Researcher: The target is a thioesterase domain-containing protein from Pseudomonas: MSNHDPAPIKAIRYADYRFEVPFLDHLDVLVEVHPETPTLVVDLQRHHLNGGGQAHGGLMMTLLDMAMAAATRPLCKEPGFYVTVEMKSNFLRPGGGTGGRLRARGTLRHASRTLAFCDGELLDHDGRLIATASGTFKFVPRAMGADAPASAASGESHR

The starting design is an 82-residue minibinder: SPEEERRFLKILLRQLKNAKEVAERYKKRREAAGDEEAAKEAEEKIKMFQAMINQVSDALKKGEPLDEDVKLAMIVAIQRFL

A model of the two together, with the target as the first chain:
């Protein structure tokens, strides 16, 4: 019964969910909104594909990275964001071509004051496991003027 | 379903309360640093989250659902603040 999460509301652009991340806007990434655990979604188009007509590995890593970072949000104790320190992905199946849909979800495994350790799963529209990930994220508090929002290394960025 | 809505609202209420607590701590730190503008911005967030808490709490007490766009706006407000 601990798996009784309510259904998400609807999918919206990431910029409408939080703040603008130009890379996610360029990739047409959507968020299925949930009060605790959002899902990152892409409807596959030509610009998402590798030379073999399948979802690009970099796209899949981007979805997993952002989904893992999003899993840190329910435990935030101050305004800020998590930046990716490292991640590893295993690609288990081809991601599919045009007309397919990928869904990425993250899980927080452990958090300390400044670090979060997350797992990620990427599924196709049939619920098949396409890829997995694990990663370590570092919390960066928002600072007034001192931390100019130049960019994050990867994952979430803010301004 | 009414049970799914109640679970959704309980989760949302918890997240709204956390966001308000975060805003309260942030305001306190900015006041201590002499940053009156940031403290004023945090106070506006505290008021906003409190109004949302009241609305969700009232819906839970009455056993009534909240509109989907209202719930979405509350979640977005949390995500944009944090």
């Amino acid at each position: 019964m601990s798996n009784h999460d309510p259904a998400p509301i609807k999918a919206i652009r990431y910029a409408d969910y939080r703040f603008e991340v130009p890379f996610l806007d360029h990739l047409d990434v959507l968020v299925e909104v949930h009060p605790e655990t959002p899902t990152l979604v892409v409807d596959l188009q030509r610009h998402h594909l590798n030379g073999g007509g399948q979802a690009h590995g970099g796209l899949m890593m981007t979805l997993l990275d952002m989904a893992m970072a999003a899993a840190t949000r329910p435990l935030c104790k101050e305004p800020g964001f998590y930046v990716t320190v490292e991640m590893k992905s295993n690609f288990l199946r081809p991601g599919g071509g045009t007309g397919g849909r990928l869904r990425a979800r993250g899980t927080l495994r452990h958090a300390s004051r400044t670090l979060a350790f997350c797992d990620g799963e990427l599924l196709d529209h049939d619920g098949r496991l396409i890829a997995t990930a694990s990663g370590t994220f570092k919390f960066v508090p928002r600072a007034m003027g001192a931390d100019a929002p130049a960019s994050a290394a990867s994952g979430e960025s803010h301004r | 379903s009414p049970e799914e809505e109640r679970r959704f609202l309980k989760i949302l209420l918890r997240q709204l309360k956390n966001a308000k607590e975060v805003a309260e701590r942030y305001k306190k730190r900015r006041e201590a640093a002499g940053d009156e503008e940031a403290a004023k911005e945090a106070e506006e967030k505290i008021k906003m989250f409190q109004a949302m808490i009241n609305q969700v709490s009232d819906a839970l007490k009455k056993g009534e659902p909240l509109d989907e766009d209202v719930k979405l706006a509350m979640i977005v407000a949390i995500q944009r603040f944090l």

How does it sit?

Modeller: All structures here are modelled, so every effect on binding is a prediction rather than a measurement. The binder's helix 1 runs from target P6 and P35 to the loop around P79. Helix 3 lies against target V33, Y17 and R18, and the terminal L82 meets target R73, C76 and G80.

Researcher: What do I11L, D69E and L72Y do? I11 touches target P6, P35 and E36, D69 pairs with target K10, and L72 rests on target I12 and V33.

Modeller: Computed binding holds level, so the start remains the incumbent. L11 loses target E36, E69 keeps the salt bridge, and Y72 trades target V33 for K10. These mostly similar side chains seem tolerated together.

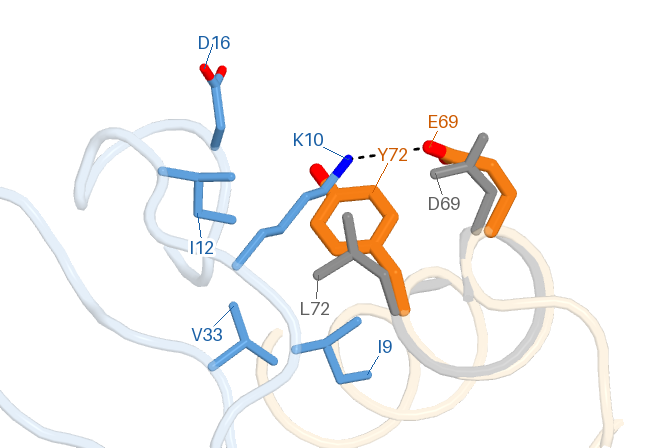
L72Y and D69E near target K10, I12 and V33, with old side chains gray, new ones orange and target residues blue. In every panel, a dashed line is a polar contact in that particular model; only those that persist from model to model count as bonds in the text.

Researcher: And R7E, F8Q and R29W in helix 1? R7 hydrogen-bonds to target H4's backbone, F8 covers target P6, I9 and P35, and R29 pairs with target E78.

Modeller: Computed binding goes down. E7 has no stable partner, Q8 keeps only target P35, and W29 touches target E78 without a salt bridge. Lost hydrophobic cover and lost polar bonds could both contribute.

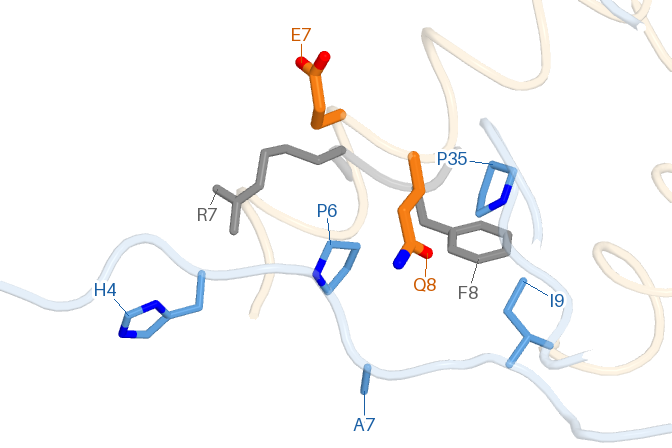
F8Q and R7E near target H4, P6, I9 and P35.

Researcher: What about I11Q, L12M and L82F? I11 lies against target P6, P35 and E36, and L12 grazes P35. L82 touches target C76 and bonds through its backbone to R73 and G80.

Modeller: This mutant's computed binding falls sharply. Q11 loses target P6, and F82 exchanges leucine's contacts for backbone bonds to target R18 and R142. The ring may displace the terminus, though polar glutamine in a hydrophobic patch could also hurt.

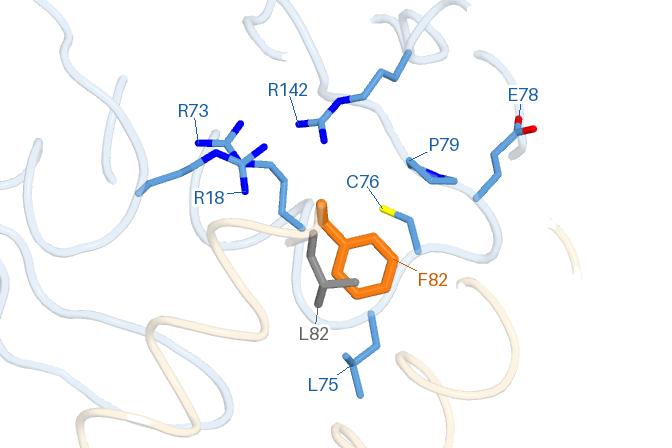
L82F among target R18, R73, C76 and R142.

Researcher: How do R29K, D58E and Q79N fare? R29 pairs with target E78, D58 has no steady partner, and Q79 hydrogen-bonds to target Y17 and R18.

Modeller: Computed binding is about unchanged. K29 keeps the salt bridge, E58 stays unengaged, and N79 keeps both bonds while adding target R73. Preserved charge and amide chemistry may offset contacts lost elsewhere.

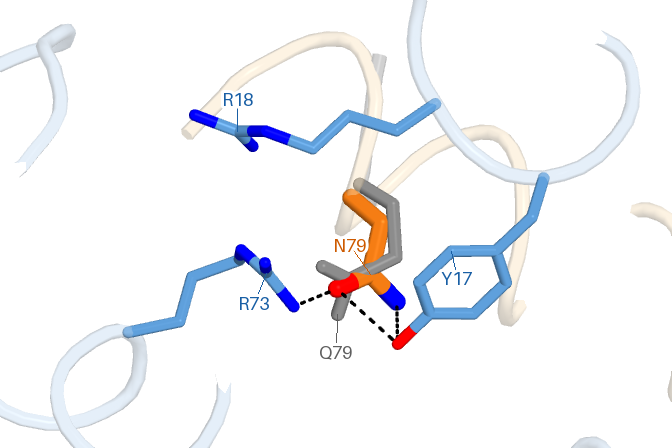
Q79N beside target Y17, R18 and R73.

Researcher: Suppose that same glutamine gets Q79L, alongside R30N at a position without target contact?

Modeller: Down goes computed binding. N30 remains unengaged, while L79 touches target Y17 and R73 but cannot hydrogen-bond through its side chain. That suggests the site prefers an amide, although contacts elsewhere also disappear.

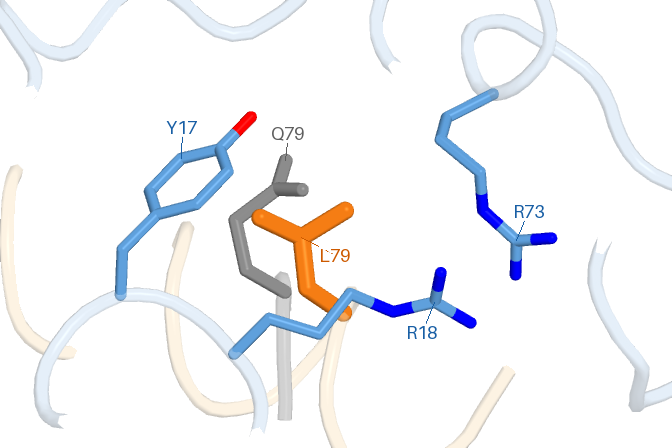
Q79L beside target Y17, R18 and R73.

Researcher: Take Q15R, D69N and V76A. Q15 skims target P35, E36 and P74, D69 pairs with target K10, and V76 leans on target Y17.

Modeller: Computed binding hardly moves. R15 bonds to the backbone of target P35 and E36 and contacts P74, while N69 and A76 only brush the target. Gains and losses may cancel.

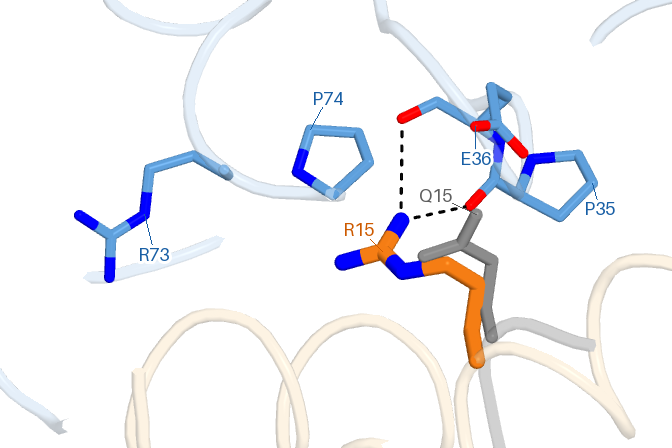
Q15R near target P35, E36 and P74.

Researcher: What of L12I and L82V, changing the leucines beside target P35 and C76, respectively?

Modeller: They lower computed binding. Yet I12 sits more firmly on target P35, and V82 keeps leucine's interactions. The contacts don't explain the drop.

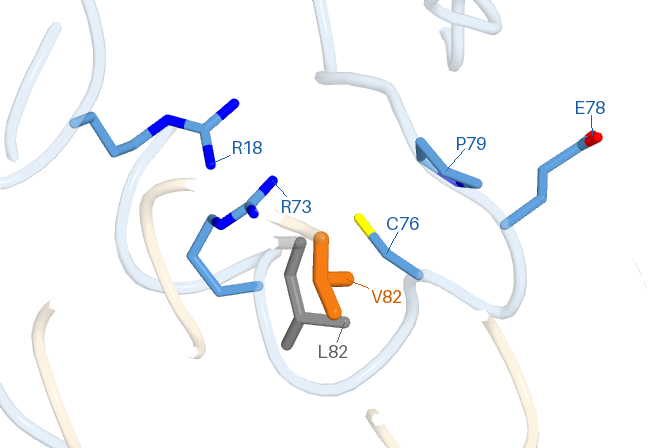
L82V near target R73, C76 and P79.

Researcher: And L12W with R25L? L12 grazes target P35, and R25 bonds to target K77's backbone.

Modeller: Computed binding declines. W12 reaches target I9 and P35, but binder F8 loses I9, and L25 cannot make arginine's bond. Crowding by tryptophan, the missing bond, or both may be responsible.

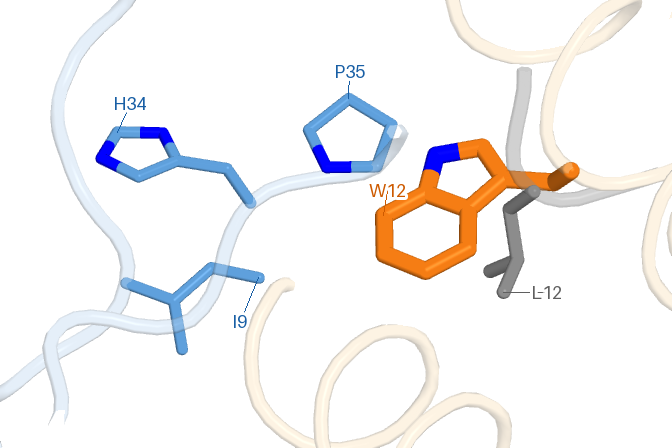
L12W near target I9, H34 and P35.

Researcher: How about Y26F and K40E? Y26 lies on target P79 and M144, while K40 in helix 2 has no lasting contact.

Modeller: There is little change in computed binding, so the start is still the incumbent. F26 keeps both partners and adds target A143, and E40 stays unengaged. The hydroxyl appears dispensable in this design.

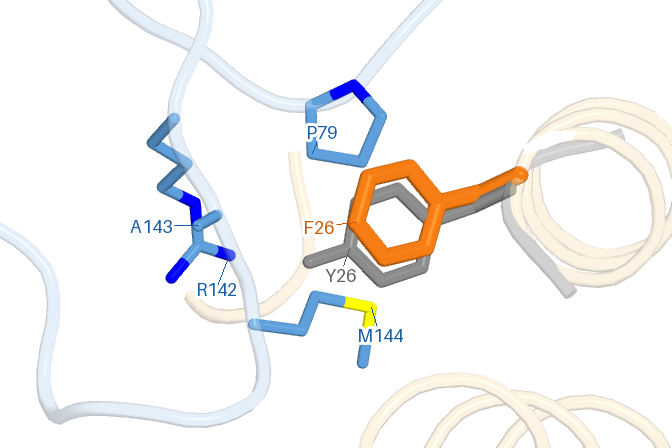
Y26F near target P79, A143 and M144.

Researcher: What happens with N18H and A38Q? Binder N18 bonds to target C76's backbone, and A38 just reaches target M144.

Modeller: Computed binding goes up, and this mutant becomes the incumbent. H18 bonds to the backbone of both target P74 and C76, while Q38 only brushes target A143. Histidine's ring, with its two nitrogens, plausibly grips that stretch better, but neither replacement appears alone.

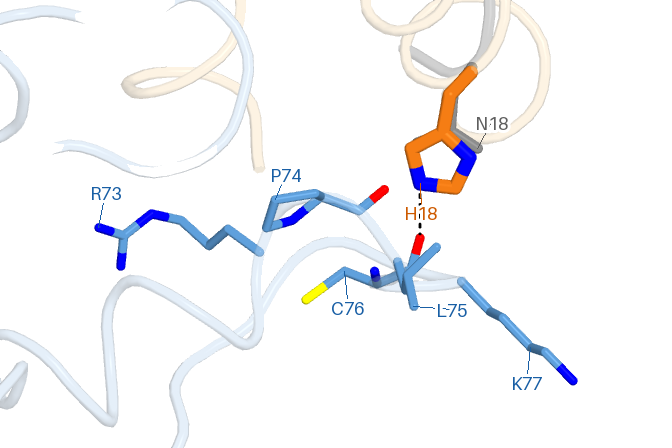
N18H beside target P74, C76 and K77.

Researcher: On that background, what do R25Y and Y26W do? R25 bonds to target K77's backbone. Y26 touches target P79, A143 and M144, and bonds to M144's backbone.

Modeller: Computed binding drops. Y25 meets target P79 and W26 retains P79 and M144, but both hydrogen bonds vanish. Aromatic bulk apparently fails to compensate.

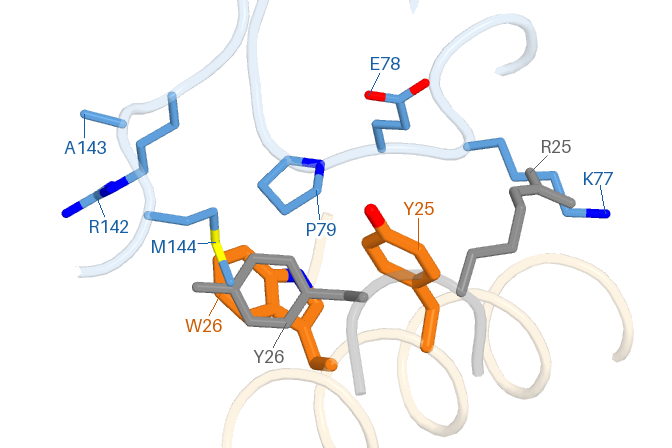
Y26W and R25Y near target K77, P79 and M144.

Researcher: And E68Y with L72M in helix 3? E68 skims target I9, and L72 rests on target V33.

Modeller: The pair sends computed binding down. Y68 bonds to target K10's backbone and M72 keeps target V33, but binder F8 and I11 lose target I9 and P6, respectively. The replacements may unsettle helix 1's hydrophobic contacts.

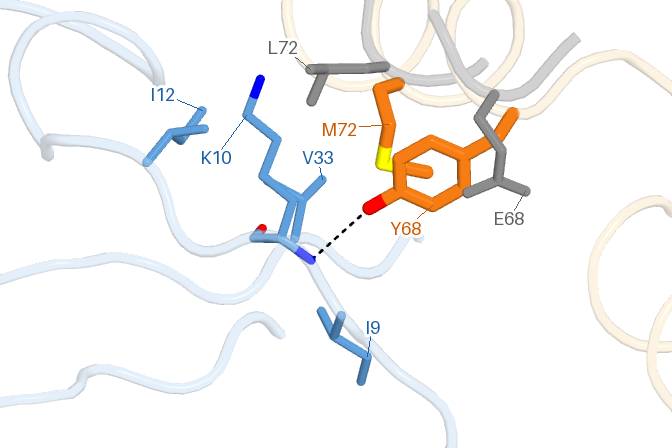
L72M and E68Y near target I9, K10 and V33.

Researcher: Consider Q15P, K20H and E68D. Q15 now touches target E36, K20 has no steady partner, and E68 skims target I9.

Modeller: Computed binding rises, making this the incumbent. P15 keeps target E36, H20 is unengaged, and the shorter D68 settles against target I9. Binder H18 and E41 gain packing against target P74 and M144, respectively. Proline usually strains a helix, but might adjust the fit here; its share cannot be separated from the others'.

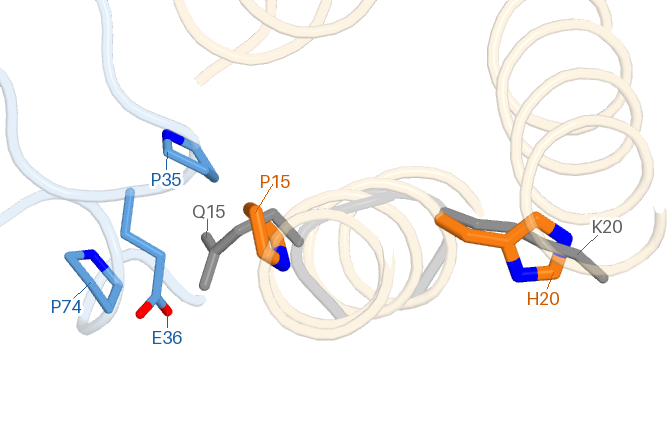
Q15P and K20H with target P35, E36 and P74.

Researcher: What follows from F8I, R14I and L82R? F8 covers target P6, I9 and P35, R14 pairs with target E36, and L82 touches target R73 and bonds to G80's backbone.

Modeller: Computed binding goes down steeply. The mutant cannot be placed reliably, so its contacts are unknown. Possible causes include losing the aromatic ring, losing the salt bridge, and putting positive charge near target R73.

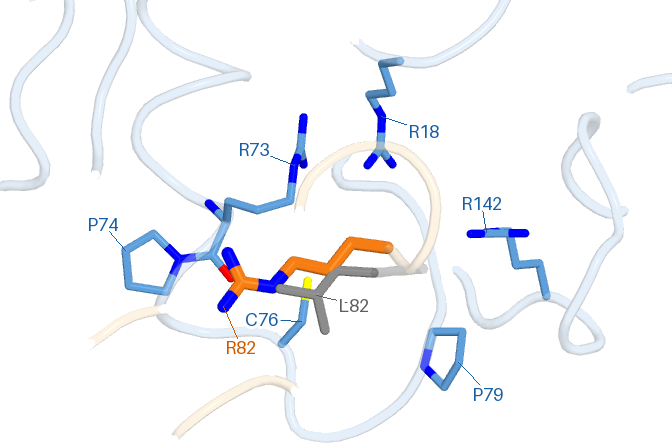
L82R, overlaid on the earlier design's pose, near target R18, R73 and R142.

Researcher: What about pairing I11L with Q79N? I11 touches target P6, P35 and E36, and Q79 bonds to target Y17, R18 and R73.

Modeller: Computed binding stays about level, and the incumbent stands. L11 loses target E36 but keeps both prolines, and N79 keeps the hydrogen bonds. As in the earlier mutants carrying these replacements, chemical type seems to matter more than exact shape.

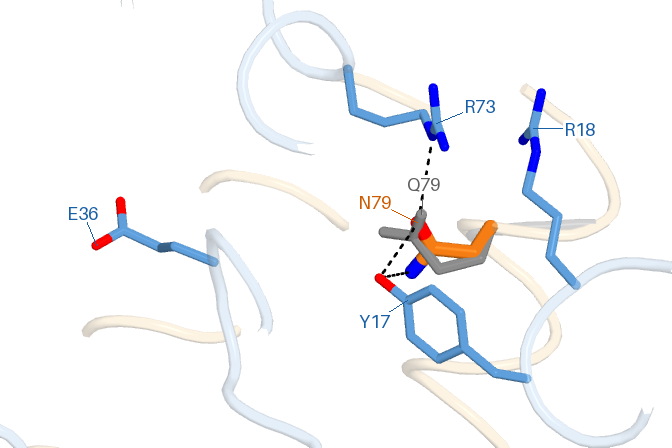
Q79N with target Y17, R18 and R73.

Researcher: Which design comes out best overall?

Modeller: The best predicted binder carries N18H, A38Q, Q15P, K20H and E68D: SPEEERRFLKILLRPLKHAHEVAERYKKRREAAGDEEQAKEAEEKIKMFQAMINQVSDALKKGEPLDDDVKLAMIVAIQRFL

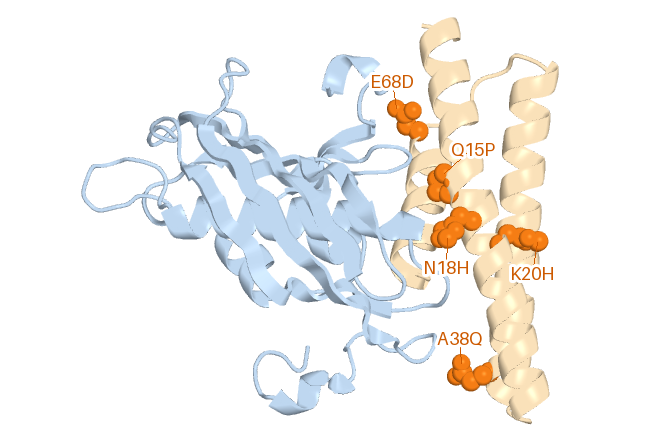
The final complex, with the target pale blue, the binder pale orange and side chains changed from the start as orange spheres.

Researcher: So what does this target want from a binder?

Modeller: With the caution that replacements always come in groups, the predictions favor aromatic F8 and an aliphatic residue at 11 over target P6 and P35, with R14 pairing with target E36. They favor H18 and R25 bonding to the target backbone from P74 to K77, and a tyrosine or phenylalanine ring at 26 against target P79 and M144.

In helix 3, they favor a short aspartate at 68, hydrophobic contact with target V33, and an amide at 79 for target Y17 and R73, followed by leucine at the terminus. They disfavor mutants that put polar residues at binder positions 8 or 11, enlarge 26 or 68, remove the arginine at 25 or the amide at 79, or replace L12 or L82.